# Mutational analysis of a nanobody designed against a *Lysinibacillus* DUF2441 domain-containing protein

Target, the DUF2441 domain-containing protein: MNRVRNRKFLHVNKIDSKNNKLLNVGEKIKFGDDFNPYRNSYEYGNVSLEDNVGSLIKAVTLYWHFTLETIFEEERIKINPELPSRLKCIWLTDKECLSYWYKQLSQADVKLQTVELDVTGKILKCDAHWVELQPSPLELVRENAQQYWNGVIKCEYKIEYLFEGNIEVSSIFQ

Starting nanobody, numbered sequentially along the chain: DVQLQASGGGSVQAGGSLRLSCVASQNISSFPVMGWYRQVPGSQRERVALINRQGTWYAGSVEGRFTISRDNAKNSIYLQMNNLKPEDSAVYYCRAYRRREYWGQGTQVTVSS

Computed backbone of the complex, before any changes:
Amino acid sequence: MNRVRNRKFLHVNKIDSKNNKLLNVGEKIKFGDDFNPYRNSYEYGNVSLEDNVGSLIKAVTLYWHFTLETIFEEERIKINPELPSRLKCIWLTDKECLSYWYKQLSQADVKLQTVELDVTGKILKCDAHWVELQPSPLELVRENAQQYWNGVIKCEYKIEYLFEGNIEVSSIFQ
Amino acid sequence: DVQLQASGGGSVQAGGSLRLSCVASQNISSFPVMGWYRQVPGSQRERVALINRQGTWYAGSVEGRFTISRDNAKNSIYLQMNNLKPEDSAVYYCRAYRRREYWGQGTQVTVSS
Repeated sequence: MNRVRNRKFLHVNKIDSKNNKLLNVGEKIKFGDDFNPYRNSYEYGNVSLEDNVGSLIKAVTLYWHFTLETIFEEERIKINPELPSRLKCIWLTDKECLSYWYKQLSQADVKLQTVELDVTGKILKCDAHWVELQPSPLELVRENAQQYWNGVIKCEYKIEYLFEGNIEVSSIFQ
Repeated sequence: DVQLQASGGGSVQAGGSLRLSCVASQNISSFPVMGWYRQVPGSQRERVALINRQGTWYAGSVEGRFTISRDNAKNSIYLQMNNLKPEDSAVYYCRAYRRREYWGQGTQVTVSS
């Protein structure tokens, strides 16, 4: 975990989500005190269990992701509770990983906005490879979480930065 | 089962130095994190320094004066404590975490003014 002051990073903002809005130059936001919109989607998301395979697959997928995030947070606390939390952070990227994350966030009904942020706070460089698990034994999830929180890099194009602190929008691309 | 043996405590005058050692019964590279904690009677145990594969973390009260290090060949971590102050007096414990927490016995550090 590193502290940074007045450093520039990139962020791909999803627009039209219930909790994500268009960002404007000069806007200042603090992350780390409250849960982020990502965590709220798991906490308050509706699950419908109808008599069909599609609704069952959606429910299993939701609870799998919730299980992953729960175990990752448990391991963070055991390793170092001062590390940025996936439940309170904003995700940052850099020039090298921007195209991967832009593609991963692209969906037919989702608008994206790429911004440059000036950030001051605590940052952790992580590899999303460890979070990208199919349903697996929970012991494997914990092992992956330990690699993640120790910053082990396996796939350099999947690097993400967890950030808690103050951000200011300095530029907007497109 | 993992055993941790802490040593190196003692009495020293303010401004002095001590080096704590913690020897593990297993290969320390298998632990996601190891560290040093301290406790004064009547207070909660406080986190002093952590070490993992990516680096170190220090409590603000000791940053710049204390240095945590590891020696994988000796299955040991160390805490070099420089410019000691009376408020550093405490029982120091080493900790390792993998699937559960492992704690060493304490070693007393006493800093006289």

All structures here are predicted, and every binding outcome is computed from their interfaces rather than measured.

## 1. p.Val33Trp/p.Trp57Lys/p.Tyr97His/p.Arg99Asn

This mutant looks, in prediction, like a far worse binder than its parent, the starting design. In the parent, Val33 (CDR1) rests on target Ile79, and Trp57 (CDR2) on target Glu82. In CDR3, Tyr97 hydrogen-bonds to target Glu75 and lies against Glu75, Lys78 and Ile79, while Arg99 forms a salt bridge with target Glu139. The mutant has no reliable docked structure, and no single mutation can be blamed.

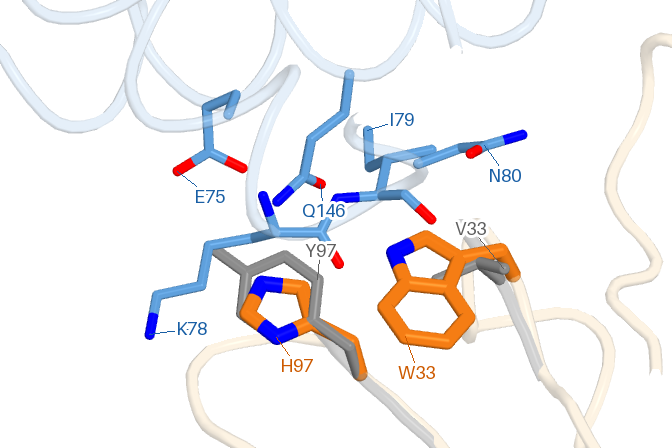
Mutations p.Tyr97His and p.Val33Trp overlaid on the parent's pose, with old side chains gray, new ones orange, and target residues, including Glu75 and Ile79, blue. Each close-up shows one of several predicted models, with close polar atoms joined by dashes; only those that persist from model to model count as bonds in the text.

## 2. p.Leu50Phe

The predicted affinity of p.Leu50Phe is severely compromised. Leu50, in CDR2, packs against the target's loop residue Asn80. Phenylalanine gives no dependable pose, perhaps because its rigid ring overfills the space.

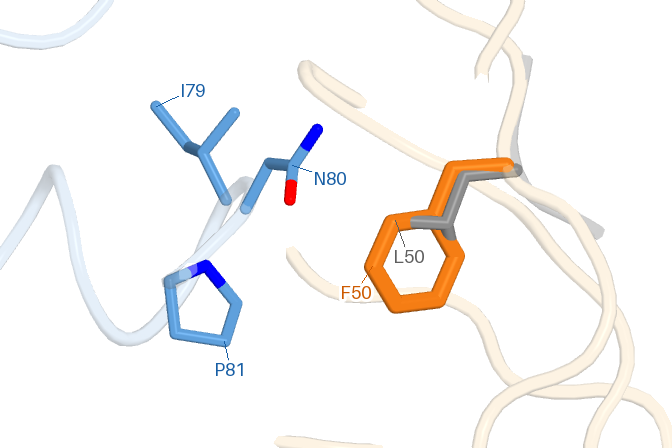
Mutation p.Leu50Phe beside target Ile79, Asn80 and Pro81.

## 3. p.Leu50Glu

The p.Leu50Glu mutation is expected to make the nanobody a much looser binder than the parent. No convincing complex emerges. A carboxylate against target Asn80 would probably lose water without adequate compensation, a cost that leucine avoids.

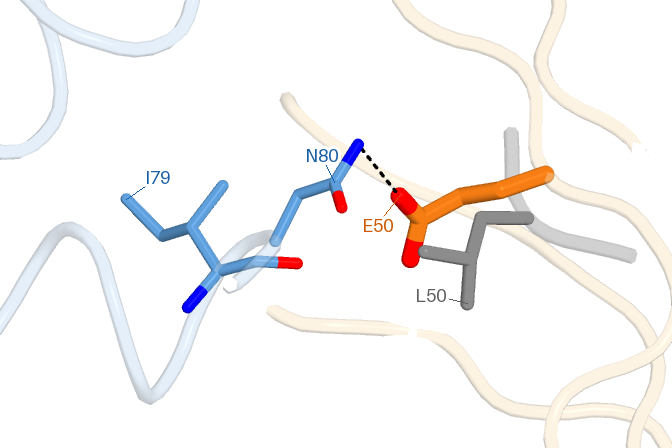
Mutation p.Leu50Glu beside target Ile79 and Asn80.

## 4. p.Tyr97Ile

In the model, p.Tyr97Ile renders the nanobody far less potent at binding, and its placement becomes uncertain. Isoleucine is hydrophobic but presumably reproduces neither tyrosine's flat contact with the helical target residues Lys78 and Ile79 nor its hydrogen bond to Glu75.

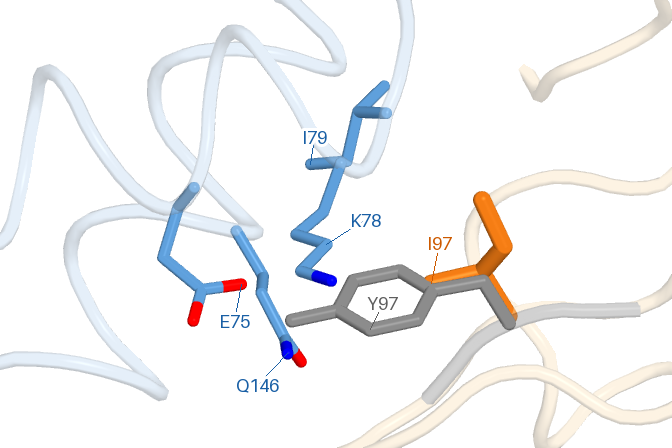
Mutation p.Tyr97Ile overlaid on the parent's pose near target Glu75, Lys78 and Ile79.

## 5. p.Tyr97Asn

The affinity of p.Tyr97Asn is estimated to be far below the parent's, again without a trustworthy pose. Asparagine can donate a hydrogen bond, but is probably too short to reach target Glu75 or cover Ile79.

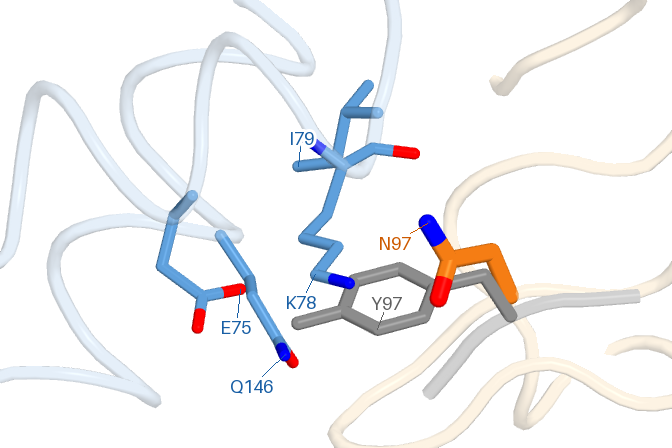
Mutation p.Tyr97Asn overlaid on the parent's pose near target Glu75, Lys78 and Ile79.

## 6. p.Arg95Pro

The modelled p.Arg95Pro mutant looks like a much worse binder than the parent. Arg95, at the base of CDR3, hydrogen-bonds to the backbone of target Lys78. Proline, which yields no reliable complex, lacks an amide hydrogen and may distort the backbone leading to the nanobody's Tyr97.

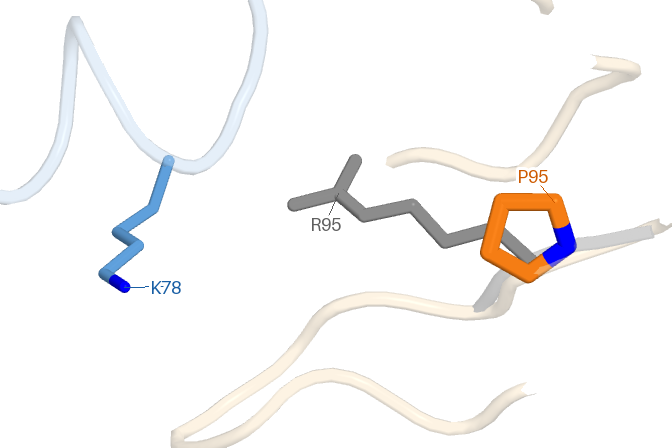
Mutation p.Arg95Pro overlaid on the parent's pose near target Lys78.

## 7. p.Gln54Ser

Predicted affinity improves with p.Gln54Ser. Gln54, in CDR2, simply leans on target Asn150 and Gly151, where a helix gives way to a loop. Serine instead hydrogen-bonds to the Asn150 backbone, a directional contact that plausibly explains the gain. This mutant becomes the parent.

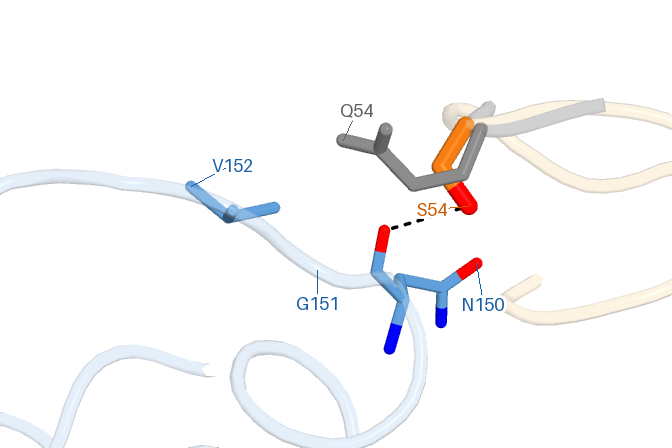
Mutation p.Gln54Ser beside target Asn150, Gly151 and Val152.

## 8. p.Ser54Tyr/p.Trp57Tyr/p.Tyr97Leu/p.Arg98Ser

Together, these mutations are predicted to make the nanobody a far looser binder, with no credible pose. They alter Ser54 and Tyr97, both hydrogen-bonded to the target, along with Trp57 on target Glu82 and Arg98, whose backbone bonds to target Gln146. Earlier results make the loss of Tyr97 a suspect, but it is not isolated here.

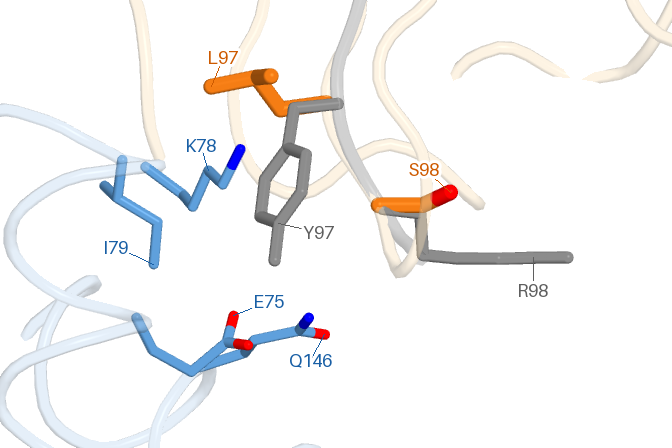
Mutations p.Tyr97Leu and p.Arg98Ser overlaid on the parent's pose near target Glu75, Lys78, Ile79 and Gln146.

## 9. p.Phe31Leu/p.Pro32Val/p.Arg53Asn/p.Tyr58Trp

This combination renders the nanobody more potent in computed binding. In CDR1, Val32 repeats proline's packing on target Ile79 and Gln146 and its backbone hydrogen bond to Asn150. In CDR2, Arg53 only grazes target Gln147 and Asn150, and Asn53 makes no persistent contact. Positions 31 and 58 have no stable contact before or after. The contacts do not explain the gain, and all four mutations are carried forward without individual credit.

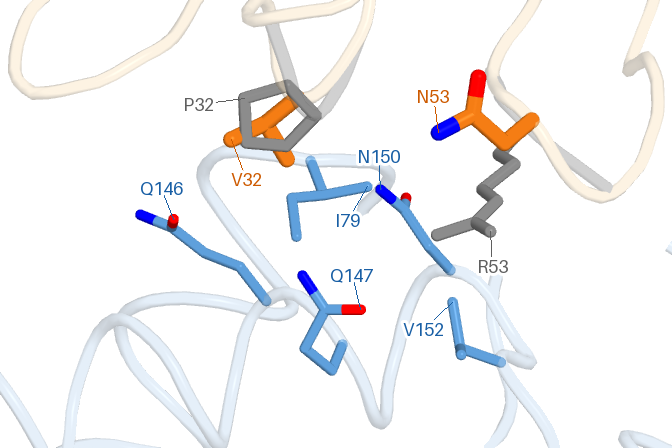
Mutations p.Pro32Val and p.Arg53Asn near target Ile79, Gln146, Gln147 and Asn150.

## 10. p.Tyr97Phe

The estimated affinity of p.Tyr97Phe is lower than the parent's. The ring still lies on target Lys78 and Ile79, but the hydrogen bond to Glu75 disappears with the hydroxyl. The nanobody's Arg99 also loses its salt bridge to target Glu139, and contacts with target Asn150 rearrange. This decline is milder than those with isoleucine or asparagine, suggesting that the ring supports the pose and the hydroxyl strengthens it.

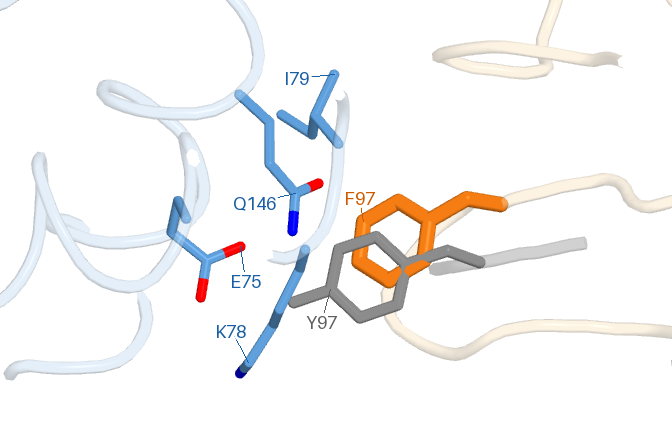
Mutation p.Tyr97Phe beside target Glu75, Lys78 and Ile79.

## 11. p.Leu50Pro

In prediction, p.Leu50Pro looks like a far worse binder than the parent, and no dependable pose is found. Proline probably cannot replace leucine's contact with target Asn80 and may disturb the strand entering CDR2. With phenylalanine and glutamate also rejected, the site seems selective for both shape and hydrophobicity.

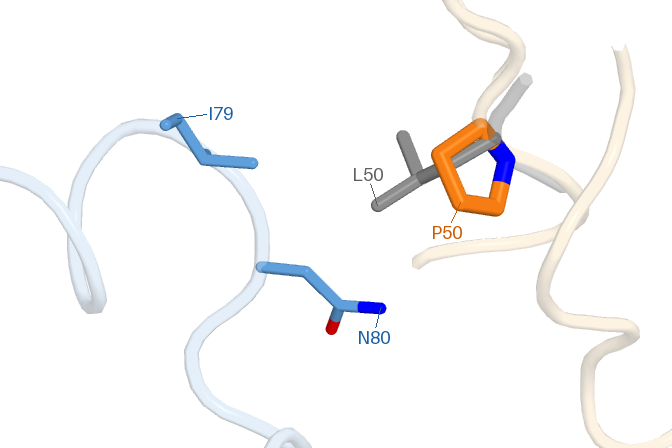
Mutation p.Leu50Pro beside target Ile79 and Asn80.

## 12. p.Arg95His

Predicted affinity is essentially unaltered by p.Arg95His. Histidine gives up the hydrogen bond to the target's Lys78 backbone and forms no steady replacement. That bond therefore seems dispensable, which points to backbone distortion as the cost of proline here. The parent keeps Arg95.

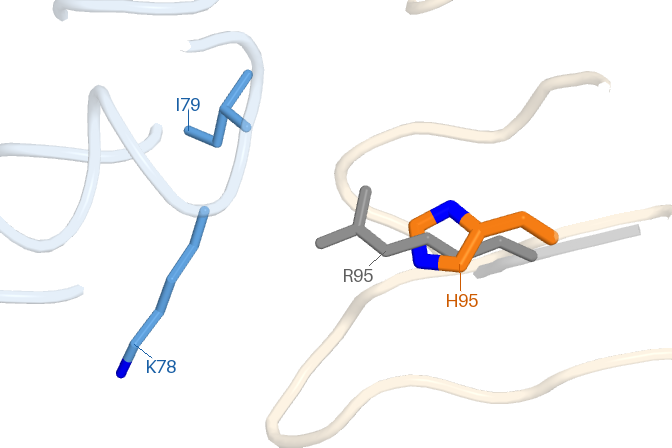
Mutation p.Arg95His beside target Lys78 and Ile79.

## 13. p.Ser54His

The p.Ser54His mutation is expected to make the nanobody a tighter binder. Serine's bond to the target's Asn150 backbone gives way to one with the Gly151 backbone, and the imidazole packs against Asn150, Gly151 and the strand residue Leu124. Nearby, the nanobody's Asn52 gains a bond to the backbone of target Trp149, the Asn53 backbone takes over from that of Val32 in bonding to Asn150, and Val32 now packs on Asn150.

Position 54 thus appears to reward backbone hydrogen bonding rather than small size, with histidine adding surface contact. His54 is carried forward.

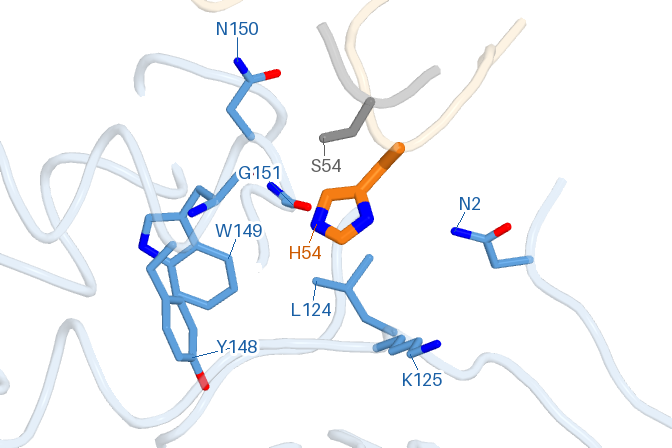
Mutation p.Ser54His among target Leu124, Trp149, Asn150 and Gly151.

## 14. p.Asn52Gln

In the model, p.Asn52Gln renders the nanobody less potent at binding. This CDR2 residue keeps its hydrogen bond to the target's Trp149 backbone and adds contact with Ile79, while the backbone of nanobody Arg98 bonds to target Gln146. However, Val32 no longer packs on target Asn150, and Asn53 loses a bond to the Gly151 backbone. The extra methylene may push neighbouring residues out of place.

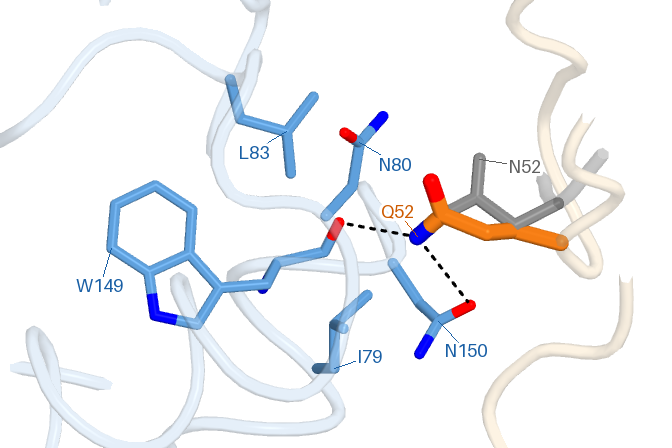
Mutation p.Asn52Gln beside target Ile79, Trp149 and Asn150.

## 15. p.Glu101Asp

The affinity of p.Glu101Asp is estimated to be higher than the parent's, although neither side chain at this CDR3 position steadily touches the target. The nanobody's His54 gains packing on target Trp149 and a bond to the Tyr148 backbone, and Arg95 gains one to the Ile79 backbone, while Asn53 loses its bond to Gly151. The effect is presumably indirect, perhaps through the conformation of CDR3. Asp101 is retained.

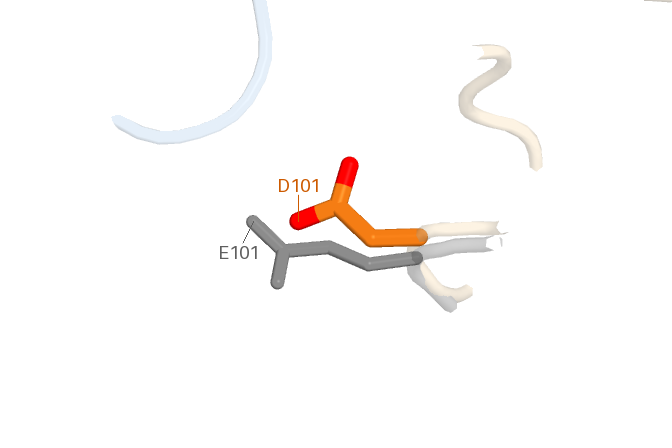
Mutation p.Glu101Asp, with no target residue close enough to be drawn.

## 16. p.Asn52Gln/p.Trp57Gly/p.Tyr97Lys/p.Arg99Gln

This mutant looks, by computation, like a far worse binder than the parent, and it cannot be docked reliably. It removes Trp57 from target Met1 and Glu82, Tyr97 from its helical site, and the charge that pairs Arg99 with target Glu139 and Glu143. It also repeats the unfavorable lengthening of Asn52. These effects cannot be separated.

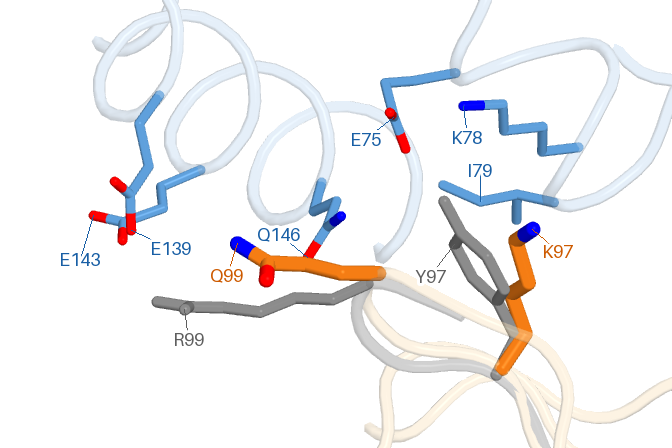
Mutations p.Tyr97Lys and p.Arg99Gln overlaid on the parent's pose near target Glu75, Ile79, Glu139 and Glu143.

## The resulting design and the target's preferences

The best design is mutant 15, p.Phe31Leu/p.Pro32Val/p.Arg53Asn/p.Gln54His/p.Tyr58Trp/p.Glu101Asp relative to the start. It is predicted to bind far better than the starting nanobody, through a confidently modelled interface.

Its sequence is: DVQLQASGGGSVQAGGSLRLSCVASQNISSLVVMGWYRQVPGSQRERVALINNHGTWWAGSVEGRFTISRDNAKNSIYLQMNNLKPEDSAVYYCRAYRRRDYWGQGTQVTVSS

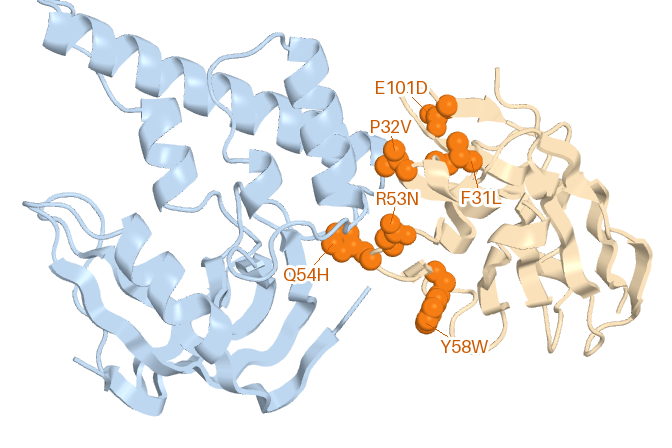
The final complex, with the target pale blue, the nanobody pale orange and side chains that differ from the start as orange spheres.

The predictions favor two anchors on the nanobody: Tyr97, with its ring on target Lys78 and Ile79 and its hydroxyl on Glu75, and Leu50, against target Asn80. They also favor polar CDR2 side chains that bond to the target backbone from Tyr148 to Gly151. Histidine does best among those tried at position 54, and asparagine is preferred to glutamine at 52. Aspartate at 101 appears to help indirectly, while position 95 accepts arginine or histidine.

Other modelled contacts are not tested individually. The nanobody's Val32 and Val33 cover target Ile79, Asn53 meets Asn150 and Gly151, and Thr56 and Trp57 engage Met1. Trp57 also rests on target Glu82, which pairs with framework Arg47, while Arg99 pairs with target Glu139 and Glu143. These suggest keeping compact hydrophobic residues over Ile79 and positive charge opposite those glutamates.

The predictions argue against losing the ring or hydroxyl at 97, placing an aromatic or acidic residue at 50, introducing proline at 50 or 95, and replacing Tyr97 and Trp57 together with other contact residues.